Scientist: The target is a WYL domain-containing protein from Arcobacteraceae, possibly just one domain of it: MNIELRFLQKAIEDKNFINFTYENQKLSKIKPLKLIEEEGVYTLKTHNNTYDFDKIKRLQISKEKF

The starting binder is a nanobody: QLQLVETGGGLVKPGGSLRLSCVVSGFTYGVAYSAWVRQAPGKELEWVSDIKASDGKTYYADSVKGRFTISTDNAKNTLYLQMSSLKPEDTAVYYCARLEYVGDWIHMYWGQGTQVTVSS

Predicted structure:
């Protein structure tokens, strides 16, 4: 398991907000809800959207919890 | 400045055991997790194990579950990885890592690594 993927998994478990860049758009204060794995491909599920983990850049995990 | 120094690596035969240590020194802001990660030749960094500071819960990658044990000695500011039943595929540089709450963000701090080589 990739280390950034592990930390994203912990942010979901601990209910920390995250920031990241996705396809050159900065996303802030996102609630990471679930990480879906199918044959080594990971998708992040949020309330309104899903994100391909391979396209998530500059992941930051906030101290703030939701 | 937070510093992490790993020791205990070496050459060992398949089926053997090693105990890695990571001594943490310097100022700490608020530990969230302590972790072991590794990098095999020509491969990306792989998470191995971590321990949650708040409750001591431990977590393991499937590839090492049942063979490796993570633990801490808070009096010595030391993180351990007890490795047993070692396999050639465990050959890697092992890094100690620490996640800390710093300001509004979680930051990761790394050691320099210690080489583990499992070979006949």
């Amino acid at each position: 398991m990739n280390i950034e993927l592990r930390f994203l998994q912990k942010a979901i478990e601990d209910k920390n907000f995250i920031n990241f860049t996705y396809e050159n758009q900065k996303l802030s204060k996102i609630k990471p809800l679930k990480l879906i794995e199918e044959e080594g491909v990971y998708t992040l599920k949020t309330h309104n959207n899903t994100y391909d983990f391979d396209k998530i850049k500059r992941l930051q995990i906030s101290k703030e919890k939701f | 400045q937070l510093q992490l120094v790993e020791t205990g690596g070496g050459l060992v035969k398949p089926g053997g055991s090693l105990r890695l240590s990571c001594v943490v020194s310097g100022f700490t802001y608020g530990v969230a997790y302590s972790a072991w990660v590794r990098q095999a030749p020509g491969k990306e960094l792989e998470w191995v194990s971590d321990i949650k500071a708040s409750d001591g819960k431990t977590y393991y990658a499937d590839s090492v579950k049942g063979r490796f044990t993570i633990s801490t000695d808070n009096a010595k500011n030391t993180l351990y990885l007890q490795m047993s039943s070692l396999k050639p595929e465990d050959t890697a540089v092992y890094y100690c890592a620490r996640l800390e709450y710093v300001g509004d963000w979680i930051h990761m701090y790394w050691g320099q690594g210690t080489q583990v080589t499992v070979s006949s």

Where do they meet?

Colleague: Every structure and binding outcome here is a model's prediction, not an assay result. Numbering runs sequentially along each chain and follows no antibody scheme.

One part of the site is the target's N-terminus and the helix after it. Target Ile3 lies against the binder's framework residues Val37, Trp47 and Trp110, and against Met108 in CDR3. Target Phe7 meets Leu99 and Met108. From CDR2, Asp50 and Tyr59 contact target Arg6, and Lys52 pairs with target Asp14. Tyr33 in CDR1 touches target Lys10 and Asp14. The other part, target Gln60 to Lys63 with Asn19 nearby, runs alongside CDR3.

Scientist: What does Asp50→Ile do to the binder?

Colleague: It is predicted to be very harmful. Asp50 forms a salt bridge with target Arg6, and isoleucine has no charge to offer that arginine. Losing the pair is a plausible cause, but the model cannot place the mutant reliably, so its contacts are unknown. The start remains the working design.

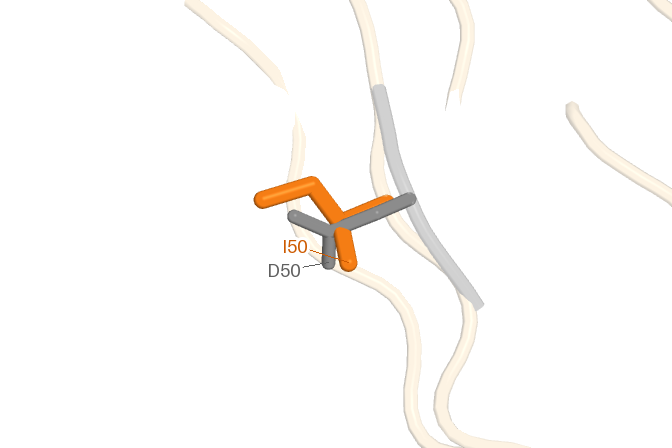
Asp50→Ile is shown with the old binder laid onto the new pose, the old side chain gray and the new one orange, and no target residue (blue in other close-ups) near enough to draw. Only one of the repeated predictions is pictured each time, with dashes for its possible hydrogen bonds; a bond that most other predictions lack is treated as absent in the text.

Scientist: And Asp50→Tyr?

Colleague: That mutant scores far below the working design and is dropped. It has no dependable pose either. Tyrosine can hydrogen-bond, but a bulky, neutral ring seems a poor substitute for a small carboxylate beside target Arg6.

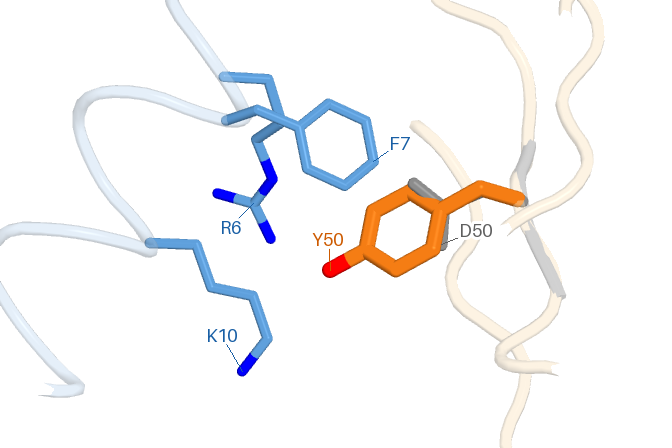
Asp50→Tyr, with the old binder laid onto the new pose, appears beside target Arg6, Phe7 and Lys10.

Scientist: What about Tyr101→Trp + Asp104→Glu, in CDR3?

Colleague: The predicted effect is positive, and this becomes the working design. Tyr101 rests against target Lys63, whereas the larger tryptophan also covers Ile61 and Ser62. Like the aspartate, Glu104 hydrogen-bonds to target Ser62 and pairs backbone to backbone with Lys63, and it adds packing against Ser62.

The broader coverage may outweigh the apparent costs: Glu104 sits near the like charge of target Glu64, and binder Trp110 loses touch with target Ile3. Since the mutations come together, neither can take the credit alone.

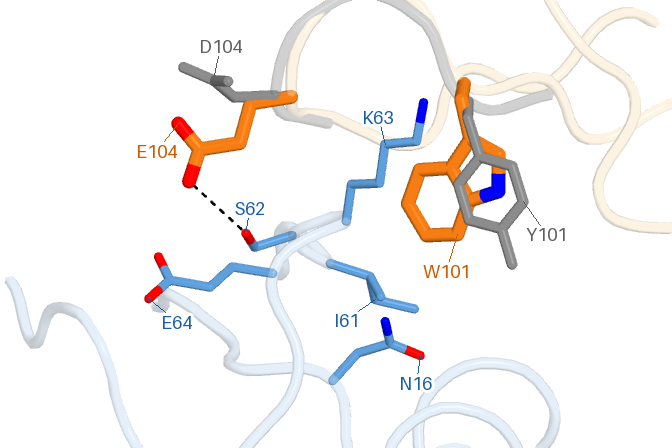
Tyr101→Trp + Asp104→Glu is shown with target Asn16, Ile61, Ser62, Lys63 and Glu64.

Scientist: How does Tyr29→Phe fare?

Colleague: It is predicted to be harmless, with no real gain, so Tyr29 stays. Neither ring makes lasting contact with the target from this CDR1 position, which is probably why removing the hydroxyl matters so little.

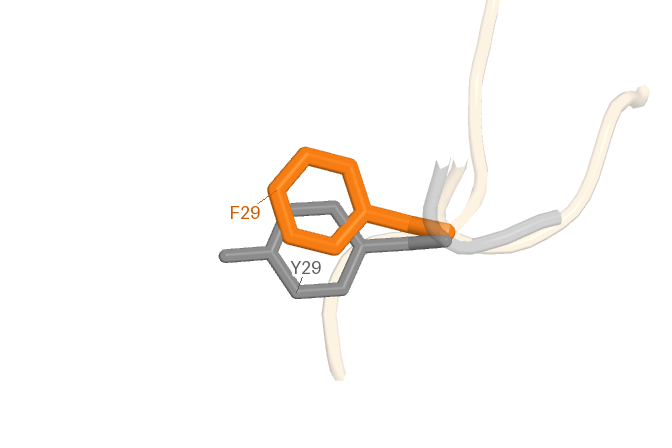
Tyr29→Phe is shown with no target residue close enough to draw.

Scientist: Suppose CDR2 takes Asp50→Trp + Tyr59→Asp.

Colleague: By the model, that mutant is far less likely to bind, and it is set aside. In the working design both positions engage target Arg6, Asp50 through charge and Tyr59 through packing. The mutant has no trustworthy placement. An acid at 59 apparently does not make up for what is removed, though this pair cannot show how much harm each mutation does.

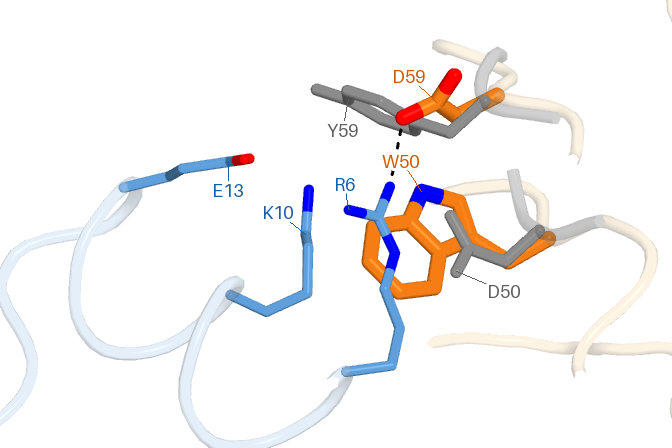
Asp50→Trp + Tyr59→Asp is drawn with target Arg6, Lys10 and Glu13.

Scientist: What happens with Trp105→Leu?

Colleague: It scores below the working design, so Trp105 is kept. This CDR3 tryptophan spreads over target Asn19, Gln60, Ile61 and Ser62. Leucine reaches only Gln60 and Ser62, and the neighboring binder Glu104 loses its hydrogen bond to Ser62. That suggests this strand surface suits a broad, flat ring better than a smaller, branched hydrophobe.

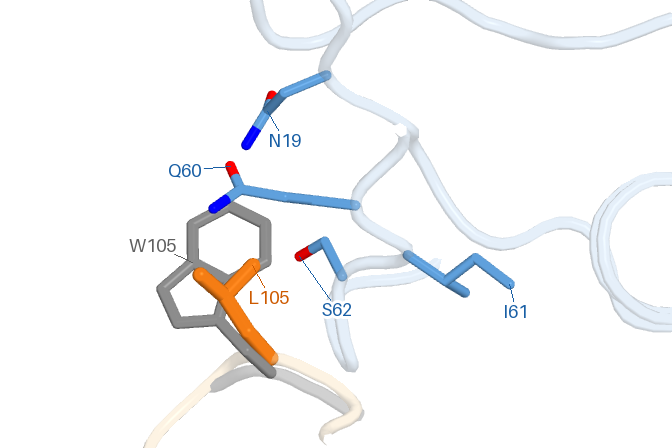
Trp105→Leu appears with target Asn19, Gln60, Ile61 and Ser62.

Scientist: And Asp50→Trp by itself?

Colleague: The predicted effect is strongly negative, and Asp50 stays. With the salt bridge to target Arg6 removed, the model finds no convincing pose even though Tyr59 is present. Isoleucine, tyrosine and tryptophan are all both neutral and larger than aspartate, so lost charge, added bulk or both could be responsible.

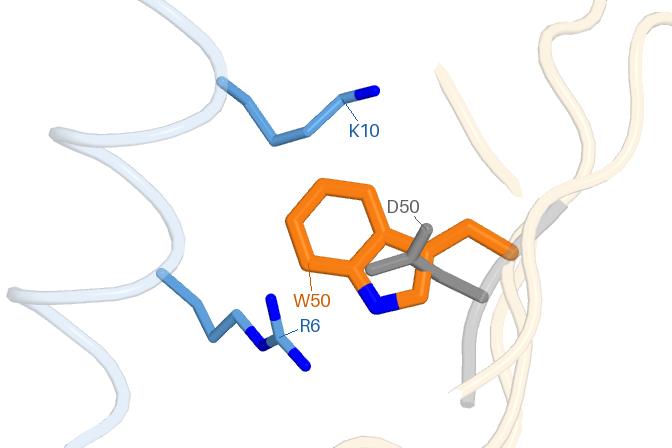
Asp50→Trp is shown with target Arg6 and Lys10.

Scientist: What does Met108→Tyr do?

Colleague: It is predicted to be helpful and joins the working design. Methionine touches target Ile3 and Phe7, while tyrosine here touches only Ile3. Its binder neighbors adjust: Asp50 now packs against Phe7, Trp110 regains Ile3, and Trp47 gives up its Ile3 contact. The ring may seat the target helix better overall, since its own contacts do not explain the gain.

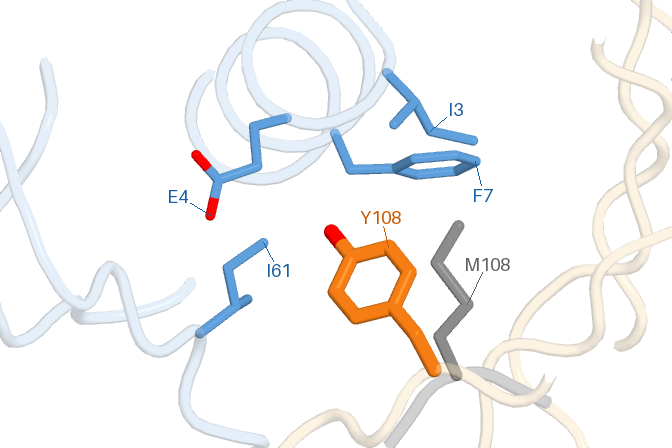
Met108→Tyr is drawn with target Ile3, Glu4, Phe7 and Ile61.

Scientist: How about Tyr108→Asn?

Colleague: That mutant is less likely to bind, by the model, and is not kept. Asparagine touches target Phe7 in place of Ile3, while binder Tyr33 and Asp50 both lose their packing against Phe7. Asp50 gains a salt bridge with target Lys10, but that seems not to compensate for a small polar group on the helix's hydrophobic face.

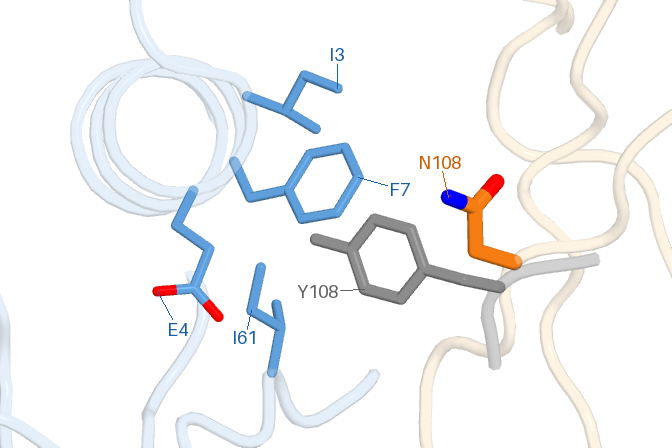
Tyr108→Asn appears with target Ile3, Glu4, Phe7 and Ile61.

Scientist: What about Gly30→Asp, in CDR1?

Colleague: It scores about level with the working design, which keeps Gly30. Glycine has no stable contact with the target, and aspartate forms a salt bridge with target Lys63. The contacts don't explain why that brings no gain, although such pairs often barely repay the cost of drawing their charges away from water.

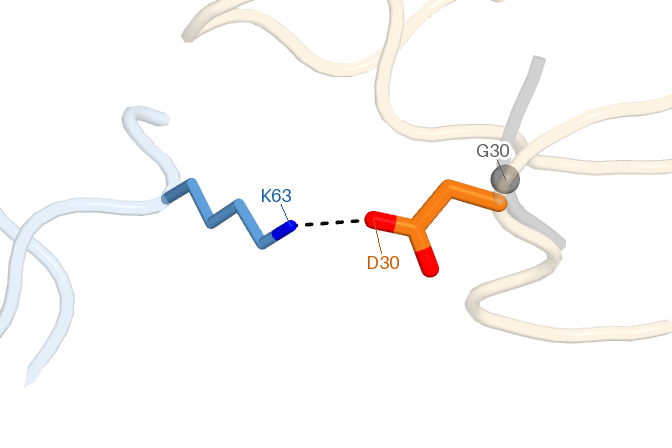
Gly30→Asp is shown with target Lys63.

Scientist: And Tyr59→Phe?

Colleague: The predicted effect is negative, so the tyrosine remains. In this working design, Tyr59 lies against target Arg6 and hydrogen-bonds to target Lys10. Phenylalanine packs against both but lacks the hydroxyl for that bond. The polar tip therefore seems useful on this charged stretch of helix.

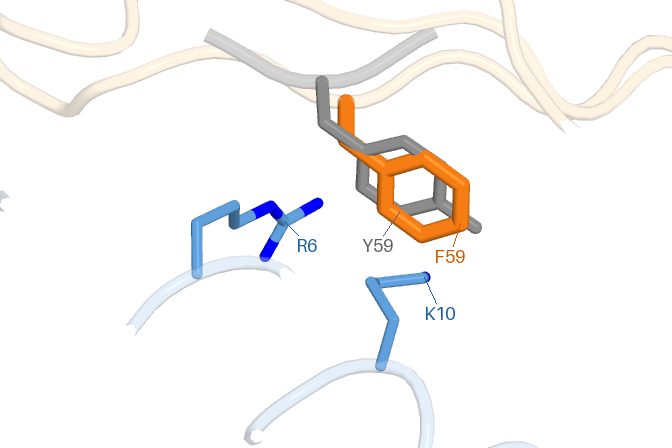
Tyr59→Phe is drawn with target Arg6 and Lys10.

Scientist: How does Tyr108→Ser compare?

Colleague: It is predicted to be harmful, and Tyr108 stays. Tyrosine reaches target Ile3, whereas serine makes no consistent target contact. Binder Asp50 also loses target Phe7, and Trp110 loses Ile3. Those contacts arrived with the tyrosine, which supports the idea that its ring helps organize the surrounding packing.

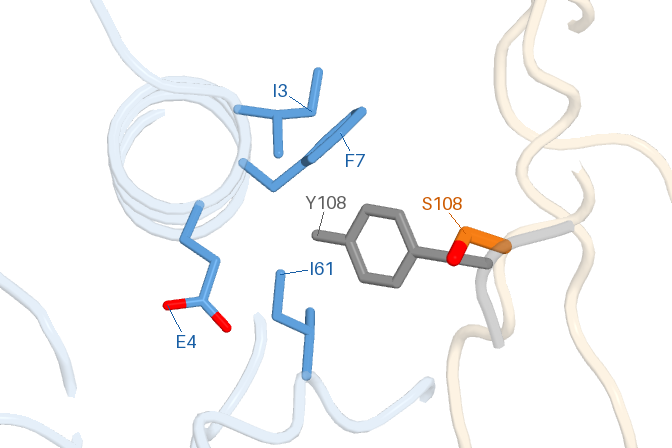
Tyr108→Ser is shown with target Ile3, Glu4, Phe7 and Ile61.

Scientist: What does Ile106→Leu do?

Colleague: The mutant scores above the working design and replaces it. Both CDR3 residues pack against target Ile61 and share a backbone hydrogen bond with it, so the contacts don't account for the difference. Leucine branches farther from the backbone and may fit more comfortably, but that is conjecture.

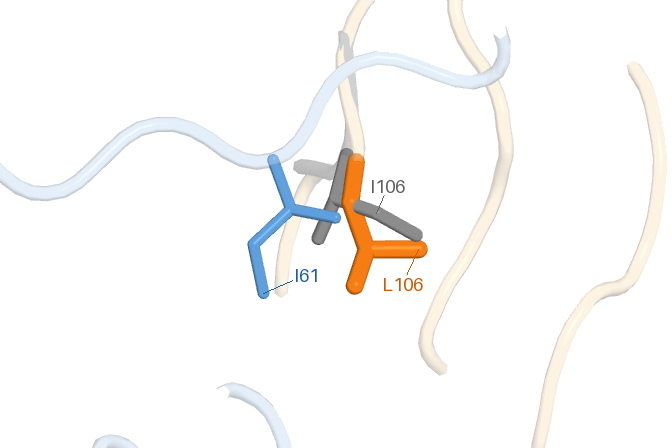
Ile106→Leu appears beside target Ile61.

Scientist: And Tyr108→Leu?

Colleague: By the model it is less likely to bind, so it is dropped. Tyr108 now spans target Ile3 and Phe7, and leucine keeps only Phe7. Binder Tyr33 and Asp50 come away from Phe7 too. Binder Lys52 no longer sits close to the like charge of target Lys10, but any relief appears too small. Hydrophobic character alone seems insufficient at 108, since tyrosine outranks both leucine and methionine.

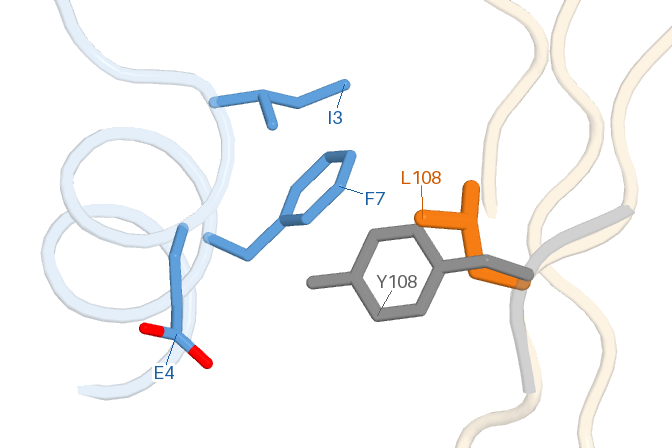
Tyr108→Leu is drawn with target Ile3, Glu4 and Phe7.

Scientist: What happens with Leu99→Val + Trp101→Arg?

Colleague: That pair is predicted to be very harmful and is not carried forward. Leu99 normally contacts target Phe7, and Trp101 covers target Ile61, Ser62 and Lys63. The mutant's pose is too uncertain to read. Valine may be too short to reach Phe7, and arginine may be repelled by Lys63, but the effects of these CDR3 mutations cannot be separated.

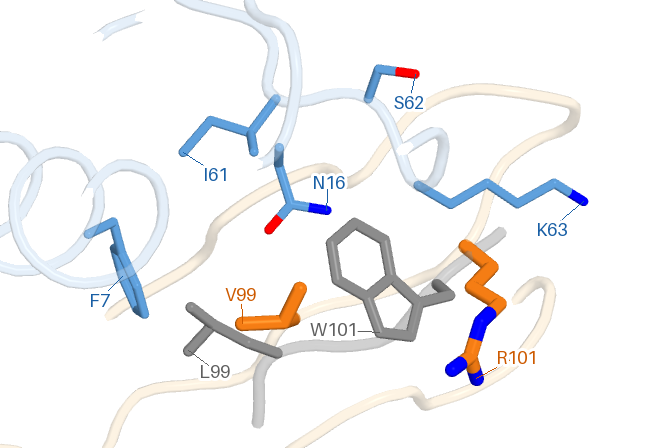
Leu99→Val + Trp101→Arg is shown with target Phe7, Asn16, Ile61, Ser62 and Lys63.

Scientist: How about Tyr59→Arg?

Colleague: It scores far below the working design, which keeps Tyr59. Arginine packs against target Arg6 as tyrosine does, but it brings positive charges together. Elsewhere, binder Asp50 loses target Phe7 and Tyr108 loses target Ile3. Repulsion and looser packing probably outweigh both the arginine's new salt bridge with target Glu13 and the separation of binder Lys52 from target Lys10.

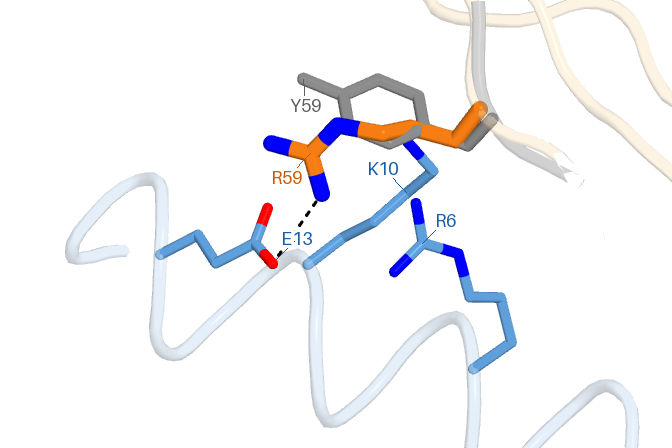
Tyr59→Arg appears with target Arg6, Lys10 and Glu13.

Scientist: Which design ranks highest overall?

Colleague: The one carrying Tyr101→Trp + Asp104→Glu + Ile106→Leu + Met108→Tyr. It scores far above the start, and the model is confident in its interface. Its sequence is: QLQLVETGGGLVKPGGSLRLSCVVSGFTYGVAYSAWVRQAPGKELEWVSDIKASDGKTYYADSVKGRFTISTDNAKNTLYLQMSSLKPEDTAVYYCARLEWVGEWLHYYWGQGTQVTVSS

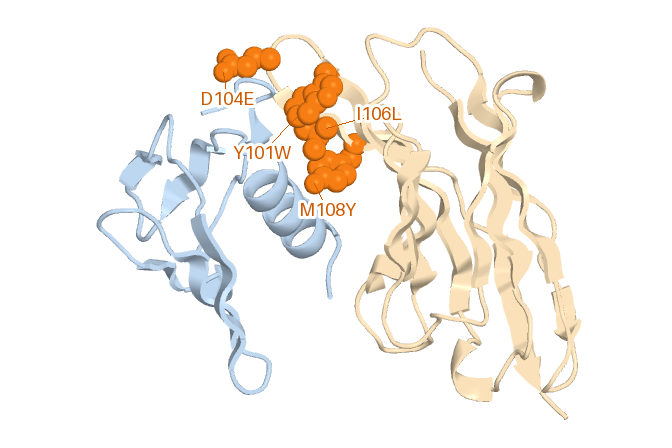
The whole final complex is shown with the target pale blue, the binder pale orange and the side chains that differ from the start as orange spheres.

Scientist: So what does this target want from a binder?

Colleague: At target Arg6, the predictions favor the small, acidic Asp50 and a tyrosine at binder position 59. That tyrosine's hydroxyl seems to help, although its bond to target Lys10 is absent from the final model. Over target Ile3 and Phe7, they favor the large aromatic Tyr108 amid the hydrophobic Val37, Leu99 and Trp110. Binder Tyr33 and Lys52 engage target Asp14, and Trp47 holds target Met1, but no mutant tests them.

Along the target strand, the predictions favor CDR3 backbone hydrogen bonds to Ile61 and Lys63, with a broad ring at binder position 105, leucine at 106, and Trp101 together with Glu104.

They argue against bulky neutral residues at 50, a positive charge at 59, smaller side chains at 105 or 108, and Val99 combined with Arg101. An added salt bridge is no guarantee of better predicted binding, especially if packing on the helix is lost along the way.